What a UPF0506 domain protein from Digenea asks of an antibody binder

The target is a UPF0506 domain-containing protein from Digenea, the parasitic flukes; the sequence may be only one domain of it.

Target: MQFTQTTSIFTALLMLLVVSNTERCGQLGEKCSRFYKDQLPCCWPNKCQQVDEYTGKCVTCIKTDEFCVDSSECCSKSCHLYLCT

The binder is an antibody Fv, a heavy-chain and a light-chain variable domain. Numbering runs sequentially along each chain shown.

Starting design: VH: EVQLVESGGGLVQPGGSLRLSCAASGFEYVLYFDHWVRQAPGKGLEWVGALLLNDRTRYNSNLKSRFTISRDTSKNTVYLQMNSLRAEDTAVYYCARRGFTKGGLTQLYWGQGTLVTVSS VL: DIQMTQSPSSLSASVGDRVTITCRASESIGSALSWYQQKPGKAPKLLIYNADTLESGVPSRFSGSGSGTDFTLTISSLQPEDFATYYCKQEYSTSRTFGQGTKVEIK

The site is mostly loop. It mixes acidic target residues (D38, D52, E53, D65, E66) with aromatic and greasy ones (F35, Y36, Y54, F67, V69, L81, Y82, L83). In the starting design, heavy-chain R56 paired with target E66, light-chain R96 with target D52 and E53, and light-chain D52 with target K37. Heavy-chain L31 and F100 covered target F67. Structures and outcomes alike are computed, not measured: each change in binding is a structure prediction model's judgment of the interface. Each trial altered the best design so far, the incumbent.

The first trial was heavy-chain F33Y + K102S. In the event of this pair, affinity for the target was predicted to increase, and it became the incumbent. F33 had touched target D52 and E53; Y33 kept both and added V51. K102 had lain against target V69 and Y82; S102 still did, with a new hydrogen bond to Y82. The added polar groups may have helped, but the trial doesn't separate the two.

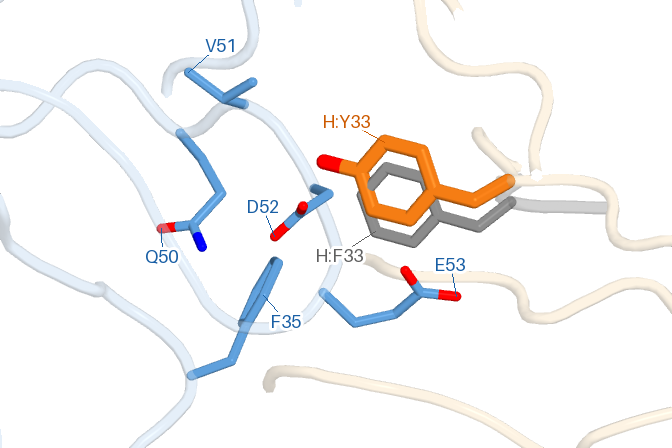
Close-up of heavy-chain F33Y, old side chain gray and new one orange, with target F35, Q50, V51, D52 and E53 in blue. Only one of the repeated predictions is pictured each time, with dashes for its possible hydrogen bonds; the description keeps to bonds found in a majority of the models.

Next came heavy-chain L52Y, alone. The substitution was expected to raise affinity for the target, and it was carried forward. L52 had rested on target V51 and D52; Y52 met D52 and E53 and hydrogen-bonded to E53. Nearby, heavy-chain L53 gained contact with target E66 and F67. Leucine cannot hydrogen-bond through its side chain and tyrosine can, which probably suits this acidic patch.

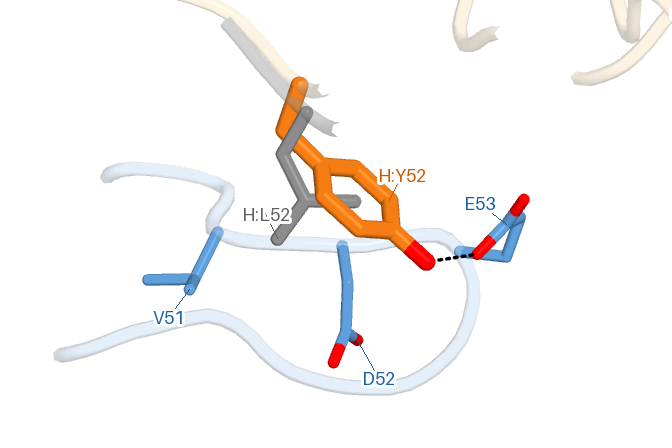
Close-up of heavy-chain L52Y with target V51, D52 and E53.

The following trial was heavy-chain L53I. Probably, it left the binder holding the target much less tightly, by prediction, so the incumbent stayed. Both side chains touched target E66 and F67, and heavy-chain L105 even gained contact with E53. The contacts don't explain so large a drop.

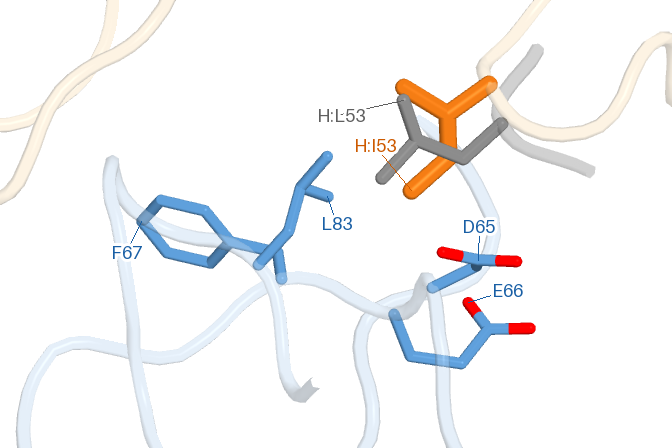
Close-up of heavy-chain L53I with target D65, E66, F67 and L83.

Then heavy-chain Y52F + L53Y + R56L. Bearing these substitutions, the binder was predicted to bind far less strongly, and they were dropped. F52 lost the hydrogen bond to target E53. Y53 gained reach, hydrogen-bonding to E66 and to the backbone of F67. R56 had bridged to E66 and hydrogen-bonded to the backbone of V51; L56 held no lasting contact. Losing a positive charge beside an acidic residue is a likely part of the cost, though the three changes came together.

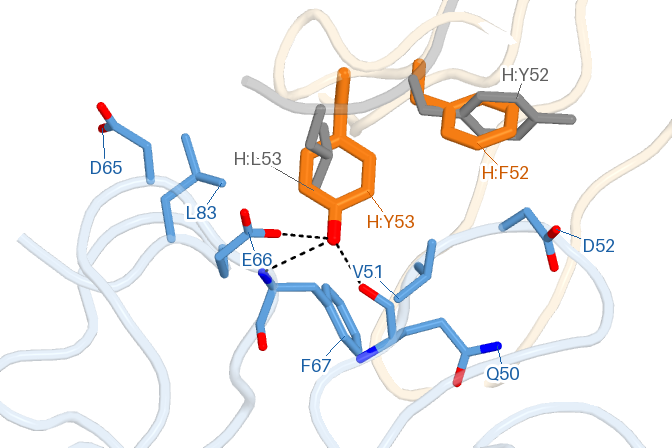
Close-up of heavy-chain L53Y and Y52F with target Q50, V51, D52, D65, E66, F67 and L83.

Scored next: heavy-chain L31Y + Y33L. Predicted verdict: a large loss, with the incumbent unchanged. Y31 exchanged contact with target Y82 for contact with E66, keeping F67 and L83. L33 kept only E53, where Y33 had also touched F35 and D52. Heavy-chain Y52 lost its hydrogen bond to E53 as well. Swapping a polar aromatic for leucine at 33 may have weakened the acidic patch, but the pair can't be untangled.

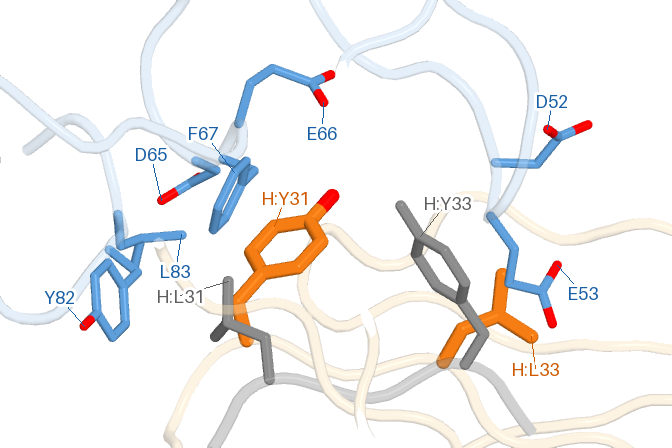
Close-up of heavy-chain L31Y and Y33L with target D52, E53, D65, E66, F67, Y82 and L83.

In the event of heavy-chain L31A + N54S + F100L, affinity was predicted to increase, and all three entered the incumbent. A31 kept target Y82 and L83 but gave up F67. S54 kept the hydrogen bond to E66 while losing N54's bonds to the backbones of T64 and D65. L100 still covered F35 and F67. Heavy-chain V30 now reached L81 and L83, and L53 reached L83. Smaller side chains may have let these neighbors settle closer; which substitution mattered is unknown.

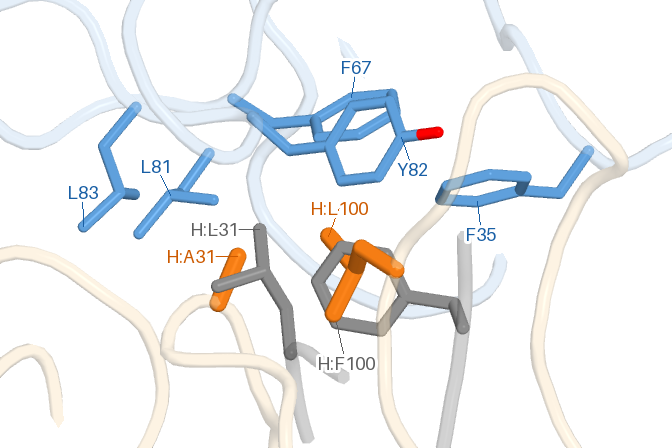
Close-up of heavy-chain L31A and F100L with target F35, F67, L81, Y82 and L83.

Heavy-chain R56H + L100S followed. The pair was expected to lower affinity for the target sharply, and the incumbent stood. H56 only grazed target E66, without R56's salt bridge or its hydrogen bond to the backbone of V51. S100 still touched F35 and F67, but offers them a smaller, more polar surface. Either change could plausibly hurt, and heavy-chain Y52 also lost E53.

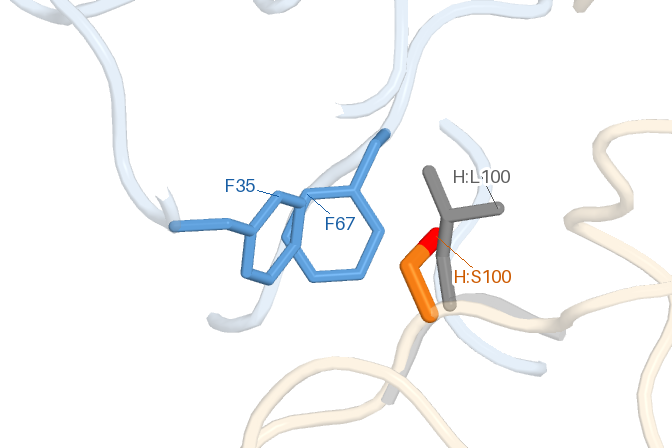
Close-up of heavy-chain L100S with target F35 and F67.

The next trial joined heavy-chain Y52V to light-chain N50G. Probably, these left the binder gripping the target less tightly, as modelled, and they were not kept. V52 touched target D52 but lost contact and hydrogen bond with E53. Light-chain G50 lost N50's hydrogen bond to the backbone of F35 and merely brushed Y36. Both replacements removed side-chain polarity, a reasonable but shared explanation.

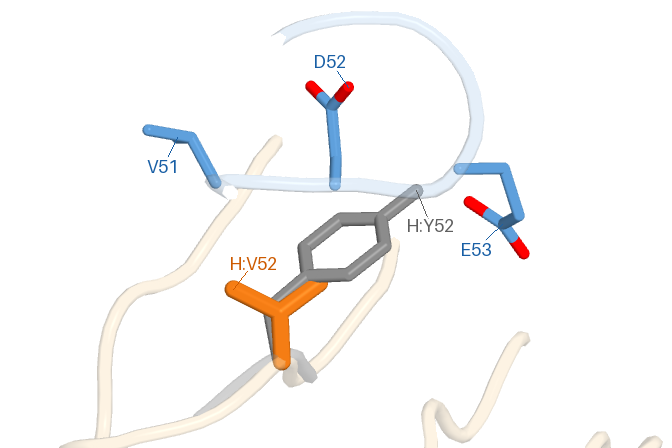
Close-up of heavy-chain Y52V with target V51, D52 and E53.

Bearing heavy-chain L53R + L100W and light-chain D52Q, the binder was predicted to bind less strongly; the incumbent held. R53 formed a salt bridge with target D65, and W100 spread onto Q50 and D52 while keeping F35 and F67. Light-chain Q52, being uncharged, lost the salt bridge to target K37. Heavy-chain H35 also lost its hydrogen bond to E53. The new contacts evidently didn't compensate in the model, but no single culprit is isolated.

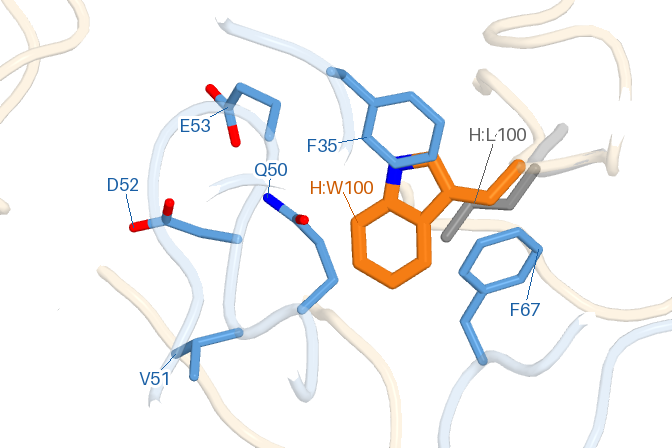
Close-up of heavy-chain L100W with target F35, Q50, V51, D52, E53 and F67.

Scored: heavy-chain Y33L + S54P. Predicted verdict: loss, and no change of incumbent. L33 still touched target D52 and E53, but P54 could not replace S54's side-chain hydrogen bond to E66. Heavy-chain Y52 again lost E53, and L53 lost E66. Less polarity facing acidic residues is a plausible reason, shared between the two.

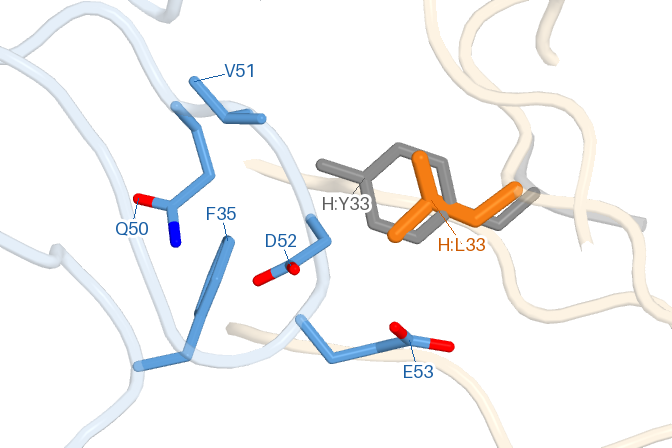
Close-up of heavy-chain Y33L with target F35, Q50, V51, D52 and E53.

In the event of light-chain Y49W, alone, affinity was predicted to stay put, and the incumbent was retained. Y49 had barely met target Y36; W49 lay against F35, E53 and Y54. Meanwhile light-chain S31 lost its contact and backbone hydrogen bond with target D38. Those gains and losses may have roughly cancelled.

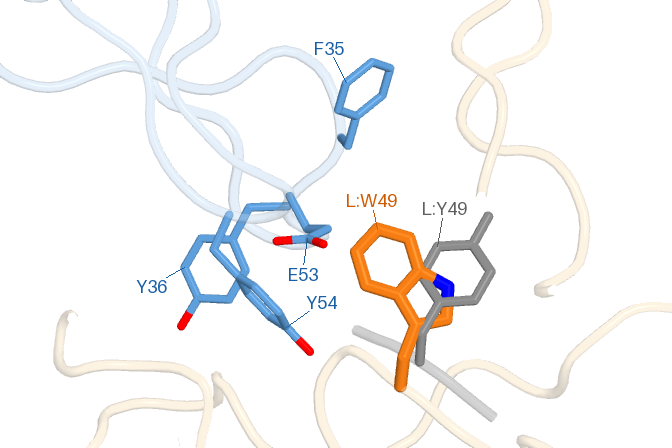
Close-up of light-chain Y49W with target F35, Y36, E53 and Y54.

Heavy-chain Y52H + R56F was then combined with light-chain R96Q. The trio was expected to lower affinity for the target, and it was set aside. H52 kept target D52 but lost E53. F56 kept V51 but not the salt bridge to E66. Light-chain Q96 lost R96's salt bridges to D52 and E53. Removing two positive charges from an acidic site probably hurt, though the shares are unknown.

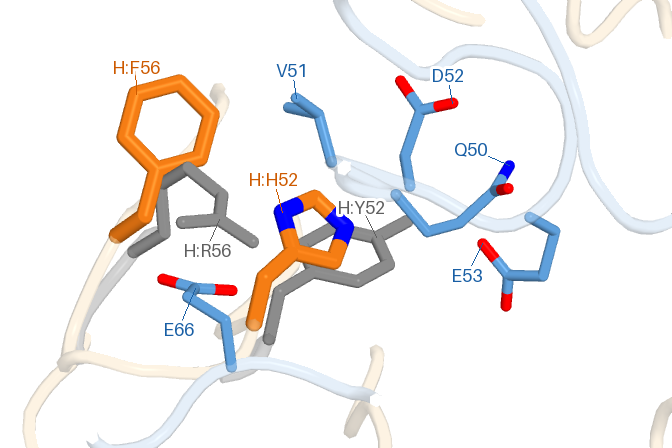
Close-up of heavy-chain Y52H and R56F with target Q50, V51, D52, E53 and E66.

The next combination was heavy-chain L53F + T101Y with light-chain S31G. Probably, it left the binder holding the target far less tightly, by prediction, and the incumbent survived. F53 still touched target E66, F67 and L83, and Y101 still touched Y82. G31, lacking a side chain to hydrogen-bond, lost D38. Heavy-chain Y52 lost E53 too. Those losses fit the direction, but not clearly the size.

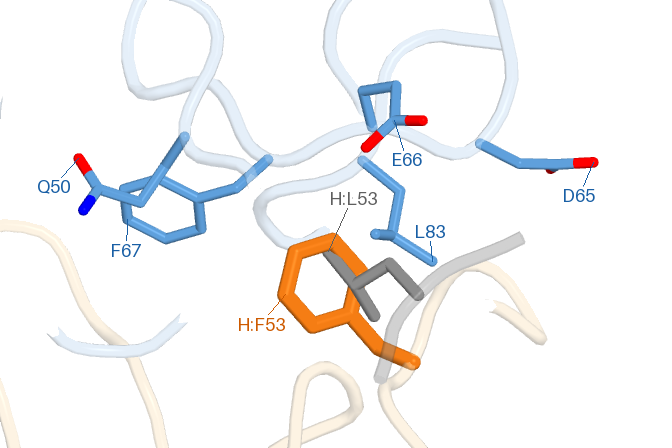
Close-up of heavy-chain L53F with target Q50, D65, E66, F67 and L83.

Bearing heavy-chain L105F and light-chain P49 in place of Y49 (Y49P), the binder was predicted to bind with unchanged strength, so the incumbent stayed. F105 kept target F35 and added Y36 and E53; P49 rested on Y36. Light-chain S31, however, lost D38 entirely. Again, broader contact may have been offset by lost polar contact.

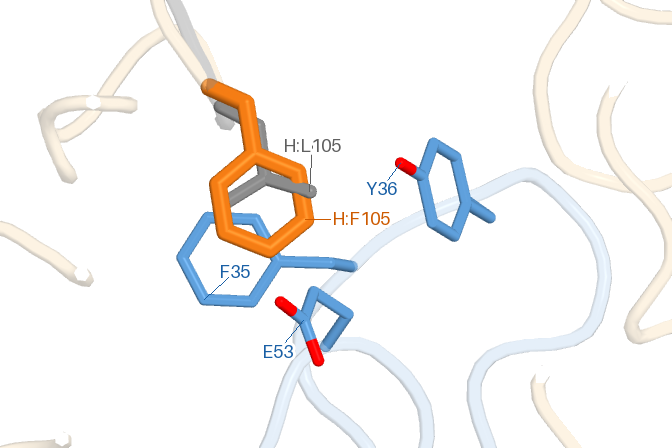
Close-up of heavy-chain L105F with target F35, Y36 and E53.

Scored: heavy-chain Y52G, alone. Predicted verdict: a large loss, leaving the incumbent in place. G52 had no lasting contact, so the touch on target D52 and E53 and the hydrogen bond to E53 all went. With no side chain, glycine probably leaves this spot empty.

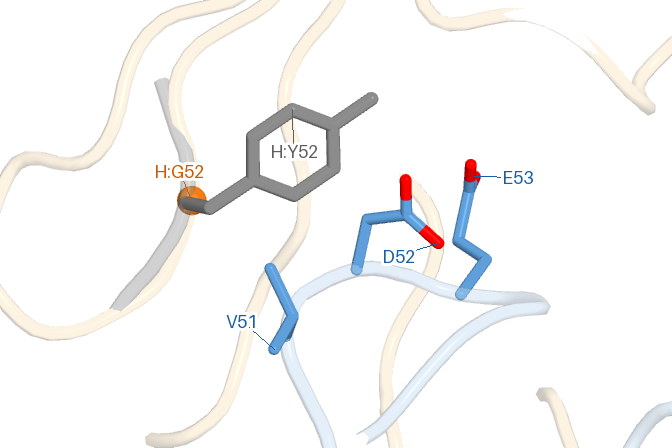
Close-up of heavy-chain Y52G with target V51, D52 and E53.

In the event of heavy-chain A31G + L100I, affinity was predicted to decrease, and neither was adopted. G31 lost target Y82 and barely reached L83; I100 kept F67 but lost F35. Less greasy contact is the likely reason, with the shares unresolved.

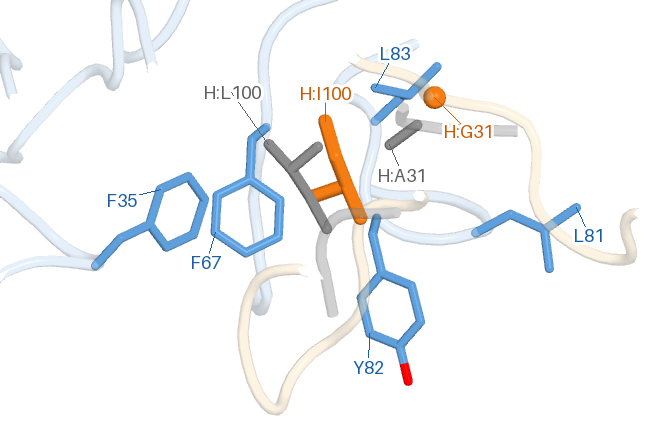
Close-up of heavy-chain L100I and A31G with target F35, F67, L81, Y82 and L83.

Last came heavy-chain Y33F + L53S + S54G. Together they were expected to lower affinity for the target, and the incumbent remained. F33 kept target D52 and E53. S53 hydrogen-bonded to E66 but gave up F67 and L83. G54 replaced the side-chain bond to E66 with a backbone-to-backbone bond to D65. Losing greasy cover at 53 may have contributed, though the trial can't assign blame.

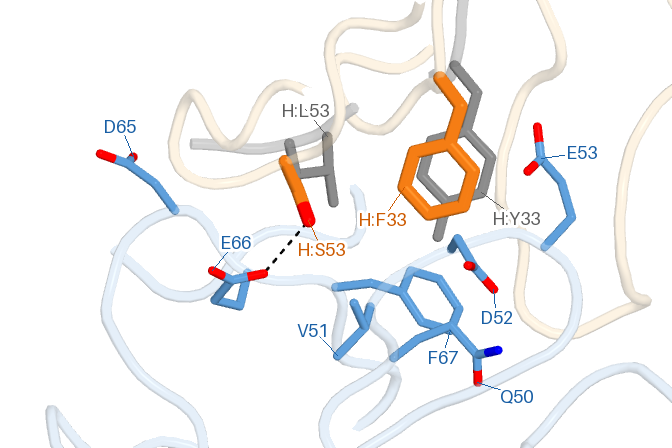
Close-up of heavy-chain Y33F and L53S with target Q50, V51, D52, E53, D65, E66 and F67.

The overall best was therefore the design from the L31A + N54S + F100L trial, which also carried F33Y, K102S and L52Y, all in the heavy chain. It was predicted to bind far better than the start.

Final design: VH: EVQLVESGGGLVQPGGSLRLSCAASGFEYVAYYDHWVRQAPGKGLEWVGALYLSDRTRYNSNLKSRFTISRDTSKNTVYLQMNSLRAEDTAVYYCARRGLTSGGLTQLYWGQGTLVTVSS VL: DIQMTQSPSSLSASVGDRVTITCRASESIGSALSWYQQKPGKAPKLLIYNADTLESGVPSRFSGSGSGTDFTLTISSLQPEDFATYYCKQEYSTSRTFGQGTKVEIK

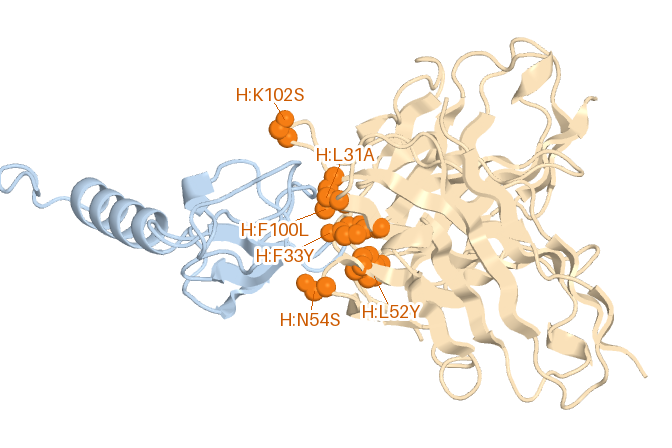
The whole final complex, target pale blue and binder pale orange, with the side chains that differ from the start as orange spheres.

What does this target want? The predictions most clearly favor tyrosine at heavy-chain 52, touching target D52 and E53: it gained over leucine, and glycine alone cost a great deal. Phenylalanine, valine and histidine there also lost, but always in company. Leucine at heavy-chain 53 is favored too, since isoleucine alone fell sharply for reasons the contacts don't show; a new salt bridge or hydrogen bond from 53 never accompanied a gain.

Other lessons are softer. Keep arginine at heavy-chain 56 for target E66 and at light-chain 96 for D52 and E53; every trial that removed either did worse, always alongside other changes. Tyrosine at heavy-chain 33 and serine at 54 look suitable on similarly mixed evidence. Small alanine at 31 and leucine at 100 suit the greasy surface around F35, F67, Y82 and L83, whereas the glycine and isoleucine pair lost. On the light chain, N50, D52 and S31 are best left alone, as their polar contacts vanished only in losing combinations or, for S31, in neutral ones too. Light-chain 49 looks tolerant, and heavy-chain 105 may be. Above all, avoid trading charged or polar partners of the acidic patch for greasy side chains, and don't assume that more contacts mean better predicted binding.